Scientist: The target is nucleoside 2-deoxyribosyltransferase from Candidatus Dojkabacteria, possibly just one domain of it: MKIYFAHSTAFDYQEEYYNPIHSASWSKDFELVFPHEHNAGLYDSQGEMRSFDLVVAEVSYPSTGLGIELGWANSIGIPILCIYKKRH

The starting binder is a nanobody, numbered sequentially along its chain: QVQLVESGGGSVQAGGSLRLSCAASGYTDSIDSYGWFRQAPGKEREGVAALMRDDGSTYYADSVKGRFTVSLDNAKNTVYLQMNSLKPEDTALYYCAATSYASGLALLLPLYQYWGQGTQVTVSA

The two are predicted to dock like this:
Amino acid sequence: MKIYFAHSTAFDYQEEYYNPIHSASWSKDFELVFPHEHNAGLYDSQGEMRSFDLVVAEVSYPSTGLGIELGWANSIGIPILCIYKKRH
Amino acid sequence: QVQLVESGGGSVQAGGSLRLSCAASGYTDSIDSYGWFRQAPGKEREGVAALMRDDGSTYYADSVKGRFTVSLDNAKNTVYLQMNSLKPEDTALYYCAATSYASGLALLLPLYQYWGQGTQVTVSA
């Protein structure tokens, strides 16, 4: 199972999103794709979208790029799990 | 940031009961939801029960509805799983989990950020 973690860049996604997932004991059972952990800069999510079995989207912080990625996932039928922080 | 420590696991005969506890510490005011998950040998980890901290809403896997009850003592930051009418199929390593995120699907692994080490429950026929 290959999971893409979609999110905006408007928050500390390394500490708040990536690091807890990497530390979770279940994470080794899946292929996890984090768009901002590779050395080569921007990840090509449009080109790779058909390869994902699930998109987990952190939607607390609005972003045009995030909206476009979710549009691509929806148009080709990739399931999307939206997660968000309730307001303070 | 949030630490979770489970206790209360053990061995019991079919039809018996156990109560699991999960003590949460650290930045617990940020937690939106607690969950219980389990993993049997050779199977994928699955959601068992979840509890929304703000209104106390609960969600259960179909396989445990009517037998298991999740509850929270906010004053103690302790989550409980009361397991009644236990079956051999309930044998698994049980994990407490917590998240600062909300979602429409409360029993999915990727929702949960913080995890305990697990406590073993063994149900003999």

Where do they meet?

Colleague: The binder's CDR3 lies across the target's strand residues V56, L81 and I83, reaching helix residue P20 and loop residues W26, F30 and Y84. From CDR1 and CDR2, D32 and D54 form salt bridges with target K86, while framework residues R45 and W115 lie by target W26. These structures are computed rather than measured, and every verdict on binding is a prediction from the modelled interface.

Scientist: In what direction, if any, would A102V in CDR3 move binding?

Colleague: Predicted binding stays put. Valine, like alanine, rests against target Y84 and K86 and keeps a backbone-to-backbone hydrogen bond with Y84. Its extra carbons find no new partner, and we keep the starting design.

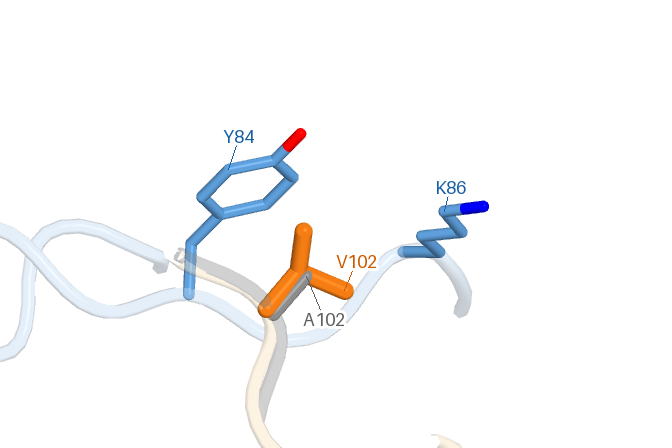
A102V beside target Y84 and K86, with the old side chain gray, the new one orange and target residues blue. In every panel, a dashed line is a polar contact in that particular model; a bond that most other predictions lack is treated as absent in the text.

Scientist: Is the CDR3 candidate S100T+L108A a poorer binder than the starting design?

Colleague: No, it is predicted to be better, and becomes the working design. Serine 100 grazes target Y84 and K85, threonine only K85. Alanine 108 still touches target L81, so leucine's bulk seems unnecessary. These contacts don't explain the gain, and neither substitution can take the credit alone.

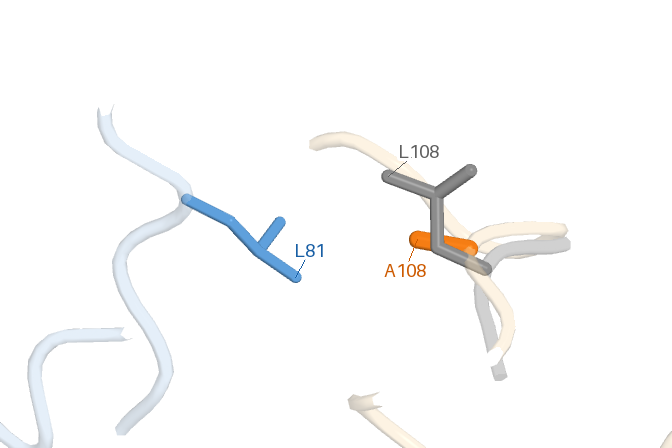
L108A beside target L81.

Scientist: What does Y101I+Q113Y, also in CDR3, do to the strength of the complex?

Colleague: It weakens it greatly in the prediction, leaving no reliable binding pose. In the working design, Y101 lies against target Y17, E58, I83, Y84 and K85 and hydrogen-bonds to E58. Q113 touches target P20 and bonds to the E16 backbone. Isoleucine lacks tyrosine's reach and hydroxyl, and a ring at 113 may crowd the helix, but either could be responsible.

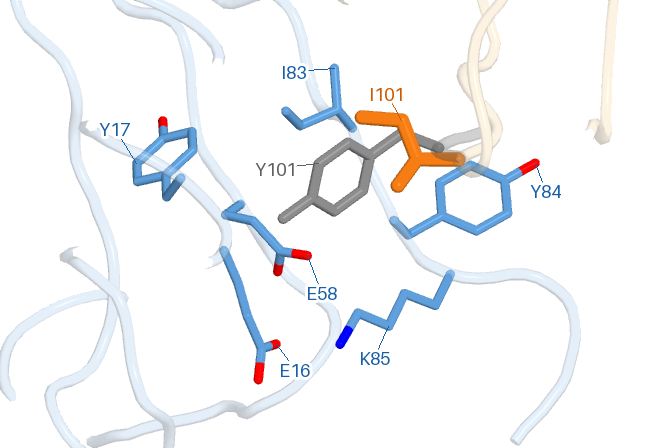
Y101I with target E16, Y17, E58, I83, Y84 and K85.

Scientist: If CDR3 carried L111F+Y112D, would binding get stronger?

Colleague: No, it is expected to weaken sharply, again with no trustworthy pose. L111 normally sits on target I83, and Y112 makes a backbone hydrogen bond to target W26. Phenylalanine may be too bulky, or exchanging a ring for a charge may unsettle the loop.

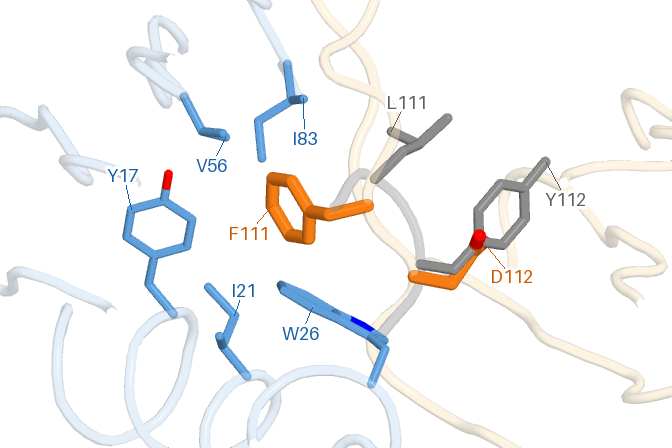
L111F+Y112D laid onto the earlier design's pose, with target Y17, I21, W26, V56 and I83.

Scientist: Which way would D32M+L109F move binding?

Colleague: Neither way, as modelled, so the working design stands. In CDR1, methionine trades the salt bridge with target K86 for simple packing. In CDR3, phenylalanine covers target W26 and F30 as leucine does, and adds a backbone hydrogen bond to W26 as Y112 loses its own. Gains and losses may cancel.

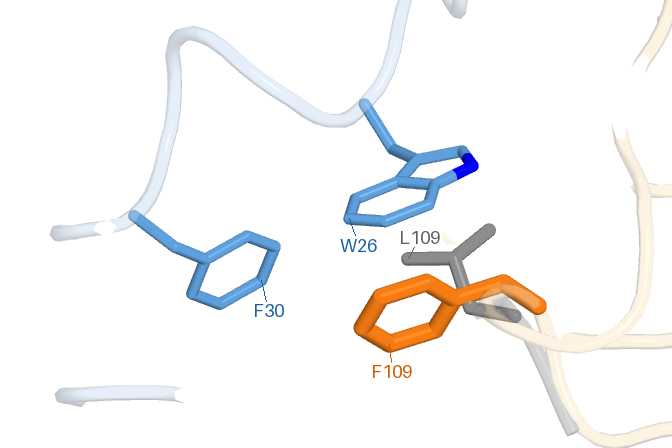
L109F against target W26 and F30.

Scientist: Does P110L in CDR3 make a poorer binder?

Colleague: No, a far better one by prediction, and we carry it forward. Proline touches target W26, V56 and L81. Leucine gives up L81, keeps the other two and reaches I3, F30 and L54, so it probably fills a hydrophobic hollow that proline only covers. Nearby, binder L109 gains a backbone hydrogen bond to target W26, Q113 reaches target I21, and Y101 replaces Q113 in bonding to the target's E16 backbone.

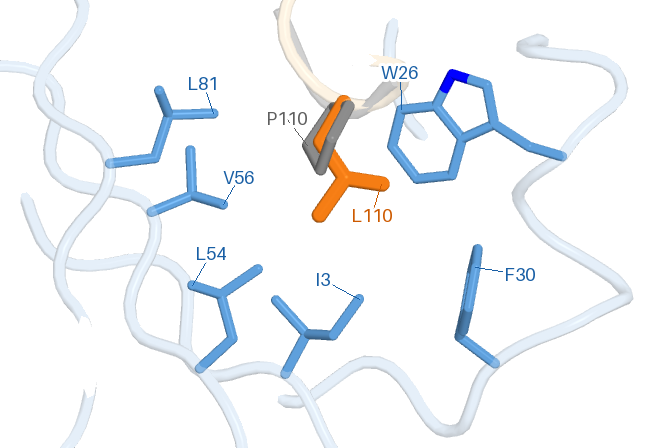
P110L among target I3, W26, F30, L54, V56 and L81.

Scientist: What does Y101W do to the complex?

Colleague: It weakens it, according to the prediction. Tryptophan keeps target Y17 and I83 and picks up P20 and I21, but loses E58, Y84, K85 and the hydrogen bond to the E16 backbone. The larger ring apparently leans toward the helix instead of spanning the site, so tyrosine stays.

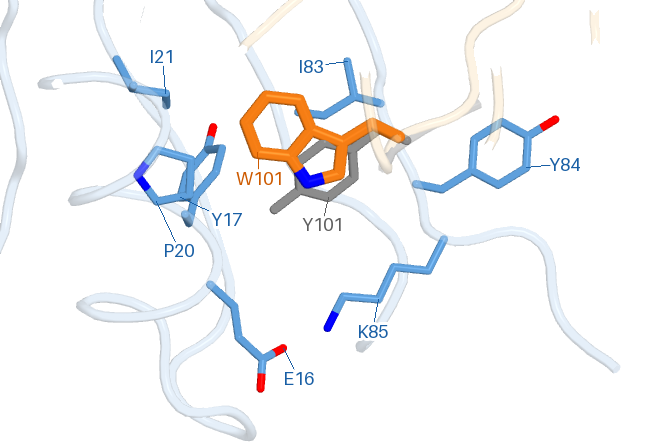
Y101W with target E16, Y17, P20, I21, I83, Y84 and K85.

Scientist: With D32R+S103T, would binding get stronger?

Colleague: No, predicted binding falls steeply, and no convincing pose emerges. Arginine puts a positive charge where D32 pairs with the positive target K86. In CDR3, threonine adds a methyl where S103 hydrogen-bonds to the backbone of target C82. Repulsion and crowding are both plausible, and this candidate can't separate them.

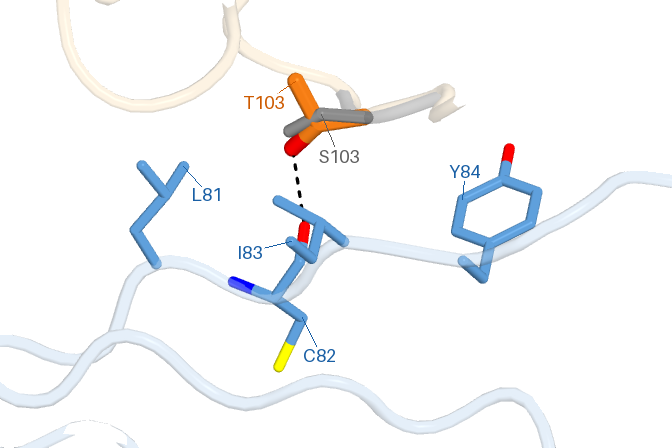
S103T beside target L81, C82, I83 and Y84.

Scientist: In what direction would L105H in CDR3 move binding?

Colleague: In none to speak of, computationally. Histidine leans on target L81 just as leucine does, though binder Q113 slips off target I21. The position seems to tolerate a more polar side chain, but the working design keeps leucine.

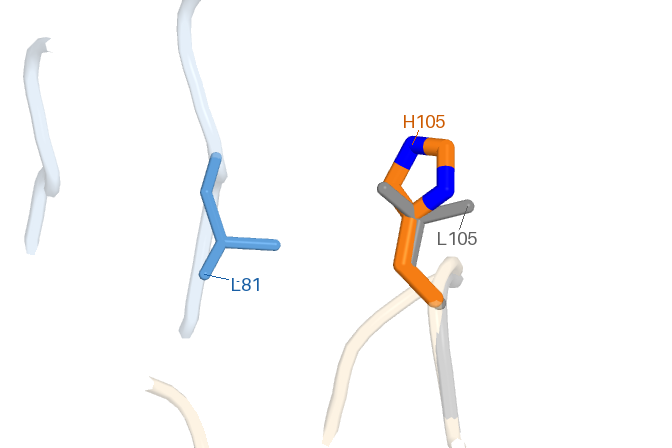
L105H beside target L81.

Scientist: Is D32E+M52A a poorer binder than the working design?

Colleague: No, it is predicted to be equivalent, and we leave it aside. Glutamate touches target K86 but loses the salt bridge despite keeping the charge. In CDR2, M52 only brushes K86, and alanine makes no lasting contact. That suggests the bridge from 32 contributes little.

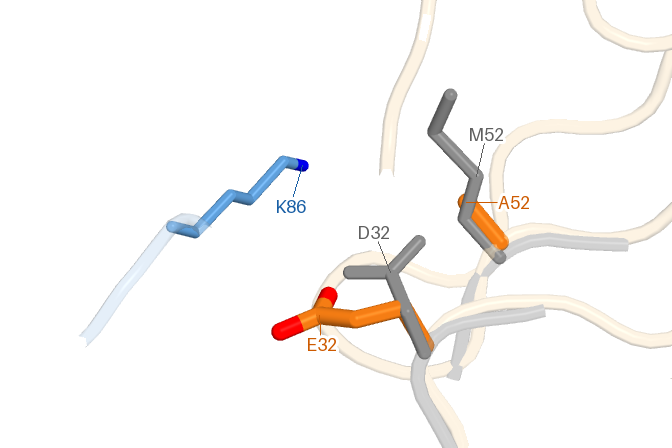
D32E+M52A near target K86.

Scientist: How does Y112W affect the strength of the complex?

Colleague: It weakens it severely in the model. Tryptophan keeps the backbone hydrogen bond to target W26, so the direct contact doesn't explain it. However, binder L109 loses its bond to W26, Y101 switches its bond from target E16 to E58, and Q113 leaves target I21 and bonds to E16. The bigger ring may be disturbing the loop's shape.

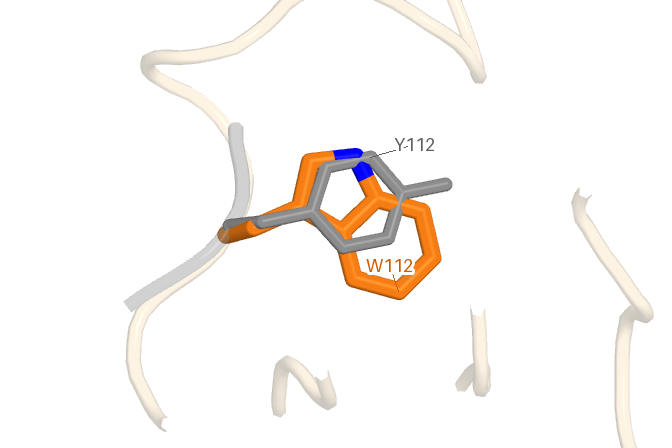
Y112W, with no target residue close enough to be drawn.

Scientist: If the binder carried L110M+L111T, would it bind more strongly?

Colleague: No, much more weakly, by prediction. Methionine retains target W26, L54 and V56 but misses I3 and F30. Threonine touches target L81 as well as I83, but brings a hydroxyl to a greasy surface. Binder Y101 and S103 also lose their hydrogen bonds to the target backbone. The two leucines probably seat the loop better, though I can't divide the loss between them.

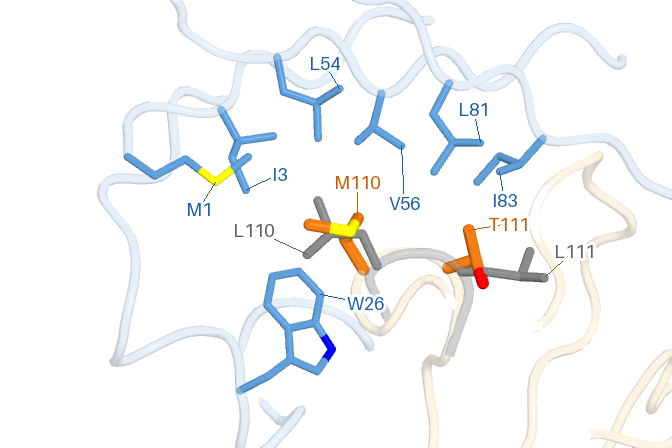
L110M+L111T among target M1, I3, W26, L54, V56, L81 and I83.

Scientist: Where would D54A+Y114E take binding?

Colleague: It stays about level in the prediction, so the working design is unchanged. Alanine removes the CDR2 salt bridge to target K86, and glutamate gives up the faint touch of CDR3's Y114 on target P20. Neither new residue holds a steady contact, so both positions appear peripheral.

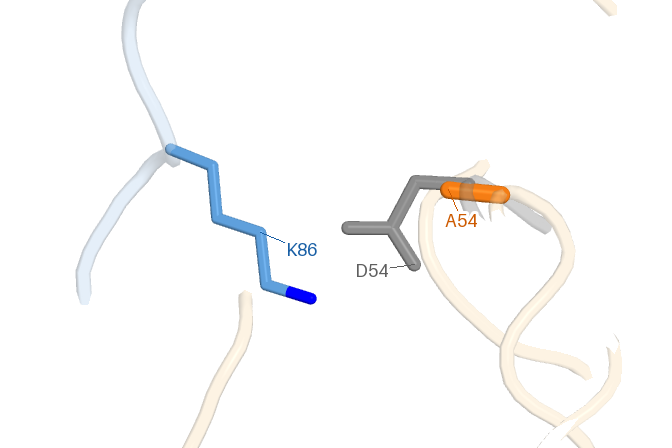
D54A near target K86.

Scientist: Is D54L+L109H a poorer binder?

Colleague: Yes, far poorer, as computed. Leucine 54 loses the bridge to target K86 and just skims target H88. Histidine 109 keeps its packing and backbone bond with target W26 but lets go of F30, while binder A108 and L110 lose target L81 and V56, respectively. Since D54A+Y114E loses the same bridge harmlessly, I suspect the polar histidine on this aromatic patch, though it isn't isolated.

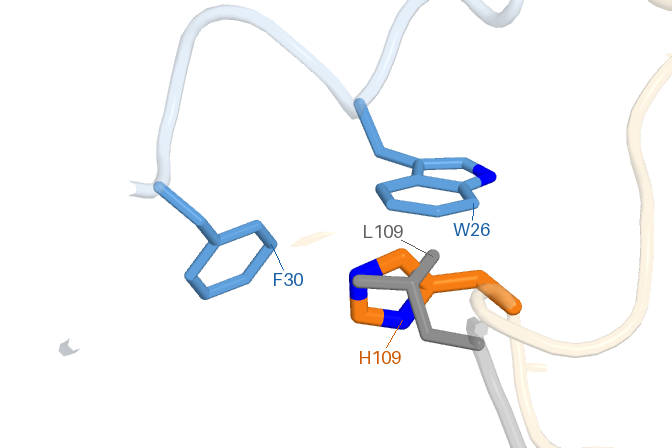
L109H beside target W26 and F30.

Scientist: What does Y114F do to the complex?

Colleague: Nothing notable to its predicted strength. Either ring only grazes target P20, and binder Q113 drops its contact with target I21. The hydroxyl seems dispensable, but removing it brings no benefit, so tyrosine remains.

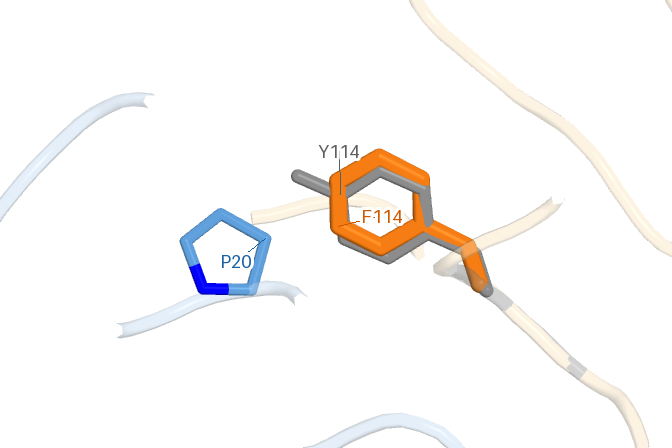
Y114F near target P20.

Scientist: Would Y101N make binding stronger?

Colleague: No, it is expected to weaken instead. Asparagine touches target I83 and hydrogen-bonds to target K85, to which binder T100 now bonds too. But the packing on target Y17, E58 and Y84 goes, along with the bond to E16. With tryptophan also falling short, the site seems to suit tyrosine's particular length and hydroxyl.

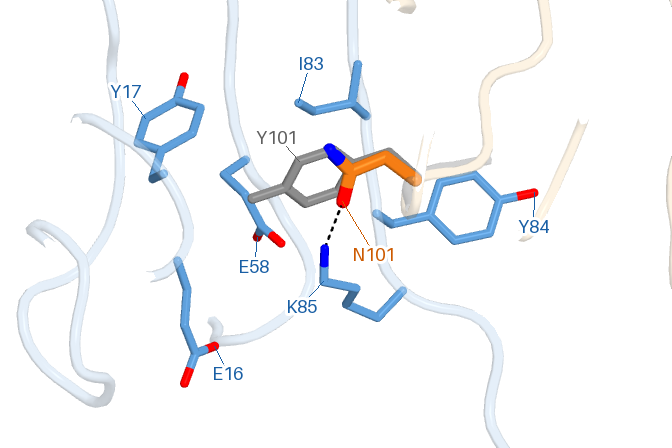
Y101N with target E16, Y17, E58, I83, Y84 and K85.

Scientist: In what direction would D32N+S103T move binding?

Colleague: Steeply downward, in the prediction. Asparagine touches target K86 without a salt bridge. Threonine keeps the bond to the target's C82 backbone and adds contact with L81, so the contacts don't account for such a drop. Still, both candidates with S103T fare badly, whereas those with methionine or glutamate at 32 hold level. I infer that the methyl is unwelcome, though S103T never appears alone.

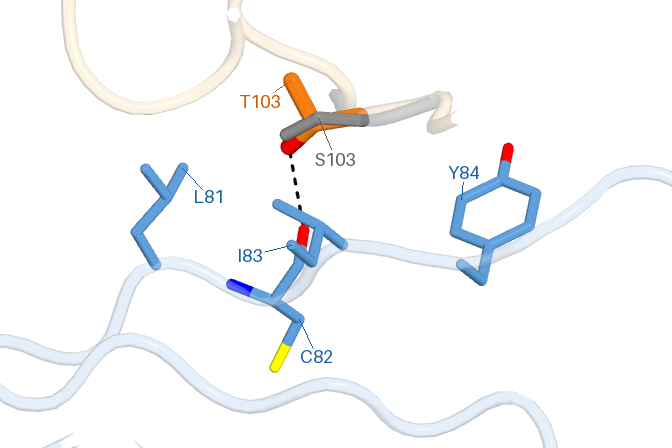
S103T next to target L81, C82, I83 and Y84.

Scientist: Is L105H+Q113M a poorer binder than the working design?

Colleague: No, it is predicted to be better, and both substitutions are kept. Histidine still rests on target L81, and methionine on target P20 and I21, as glutamine does. Because L105H alone makes little difference, the gain probably comes from Q113M, alone or together with it. A nonpolar side chain should suit those two helix residues better than an amide.

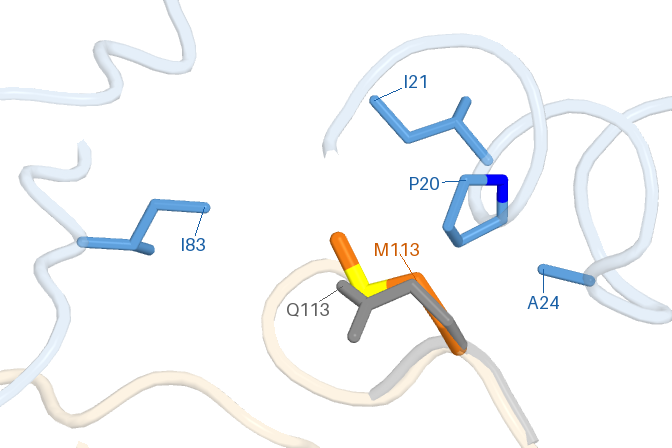
Q113M with target P20, I21, A24 and I83.

Scientist: Which design is best overall?

Colleague: That one, S100T+L105H+L108A+P110L+Q113M. It has a confidently modelled interface and is predicted to bind far better than the start: QVQLVESGGGSVQAGGSLRLSCAASGYTDSIDSYGWFRQAPGKEREGVAALMRDDGSTYYADSVKGRFTVSLDNAKNTVYLQMNSLKPEDTALYYCAATTYASGHALALLLYMYWGQGTQVTVSA

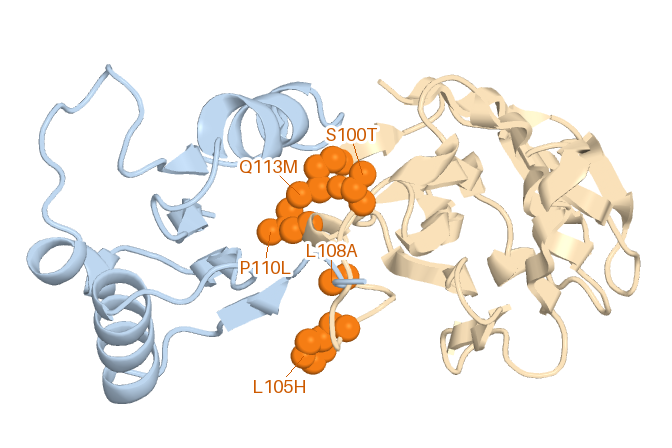
The final complex, with the target pale blue, the binder pale orange and side chains that differ from the start as orange spheres.

Scientist: So what does this target want from a binder?

Colleague: The predictions favor a CDR3 that fits its hydrophobic surface closely. The clearest gain is leucine at 110, among target I3, W26, F30, L54 and V56. Around it, they favor leucine or phenylalanine at 109 on target W26 and F30, leucine at 111 on target I83, and methionine at 113 on target P20 and I21. Tyrosine suits 101, spanning the site and bonding to the target's E16 backbone. Serine at 103 bonds to the target's C82 backbone, and tyrosine at 112 may support the loop.

Binder positions 102, 105 and 114 look more forgiving, alanine suffices at 108, and each salt bridge to target K86 seems individually expendable. The predictions argue against tryptophan or asparagine at 101 and tryptophan at 112. Less certainly, since these come only in pairs, they argue against threonine at 103, methionine at 110, phenylalanine at 111, and polar side chains at 109 or 111.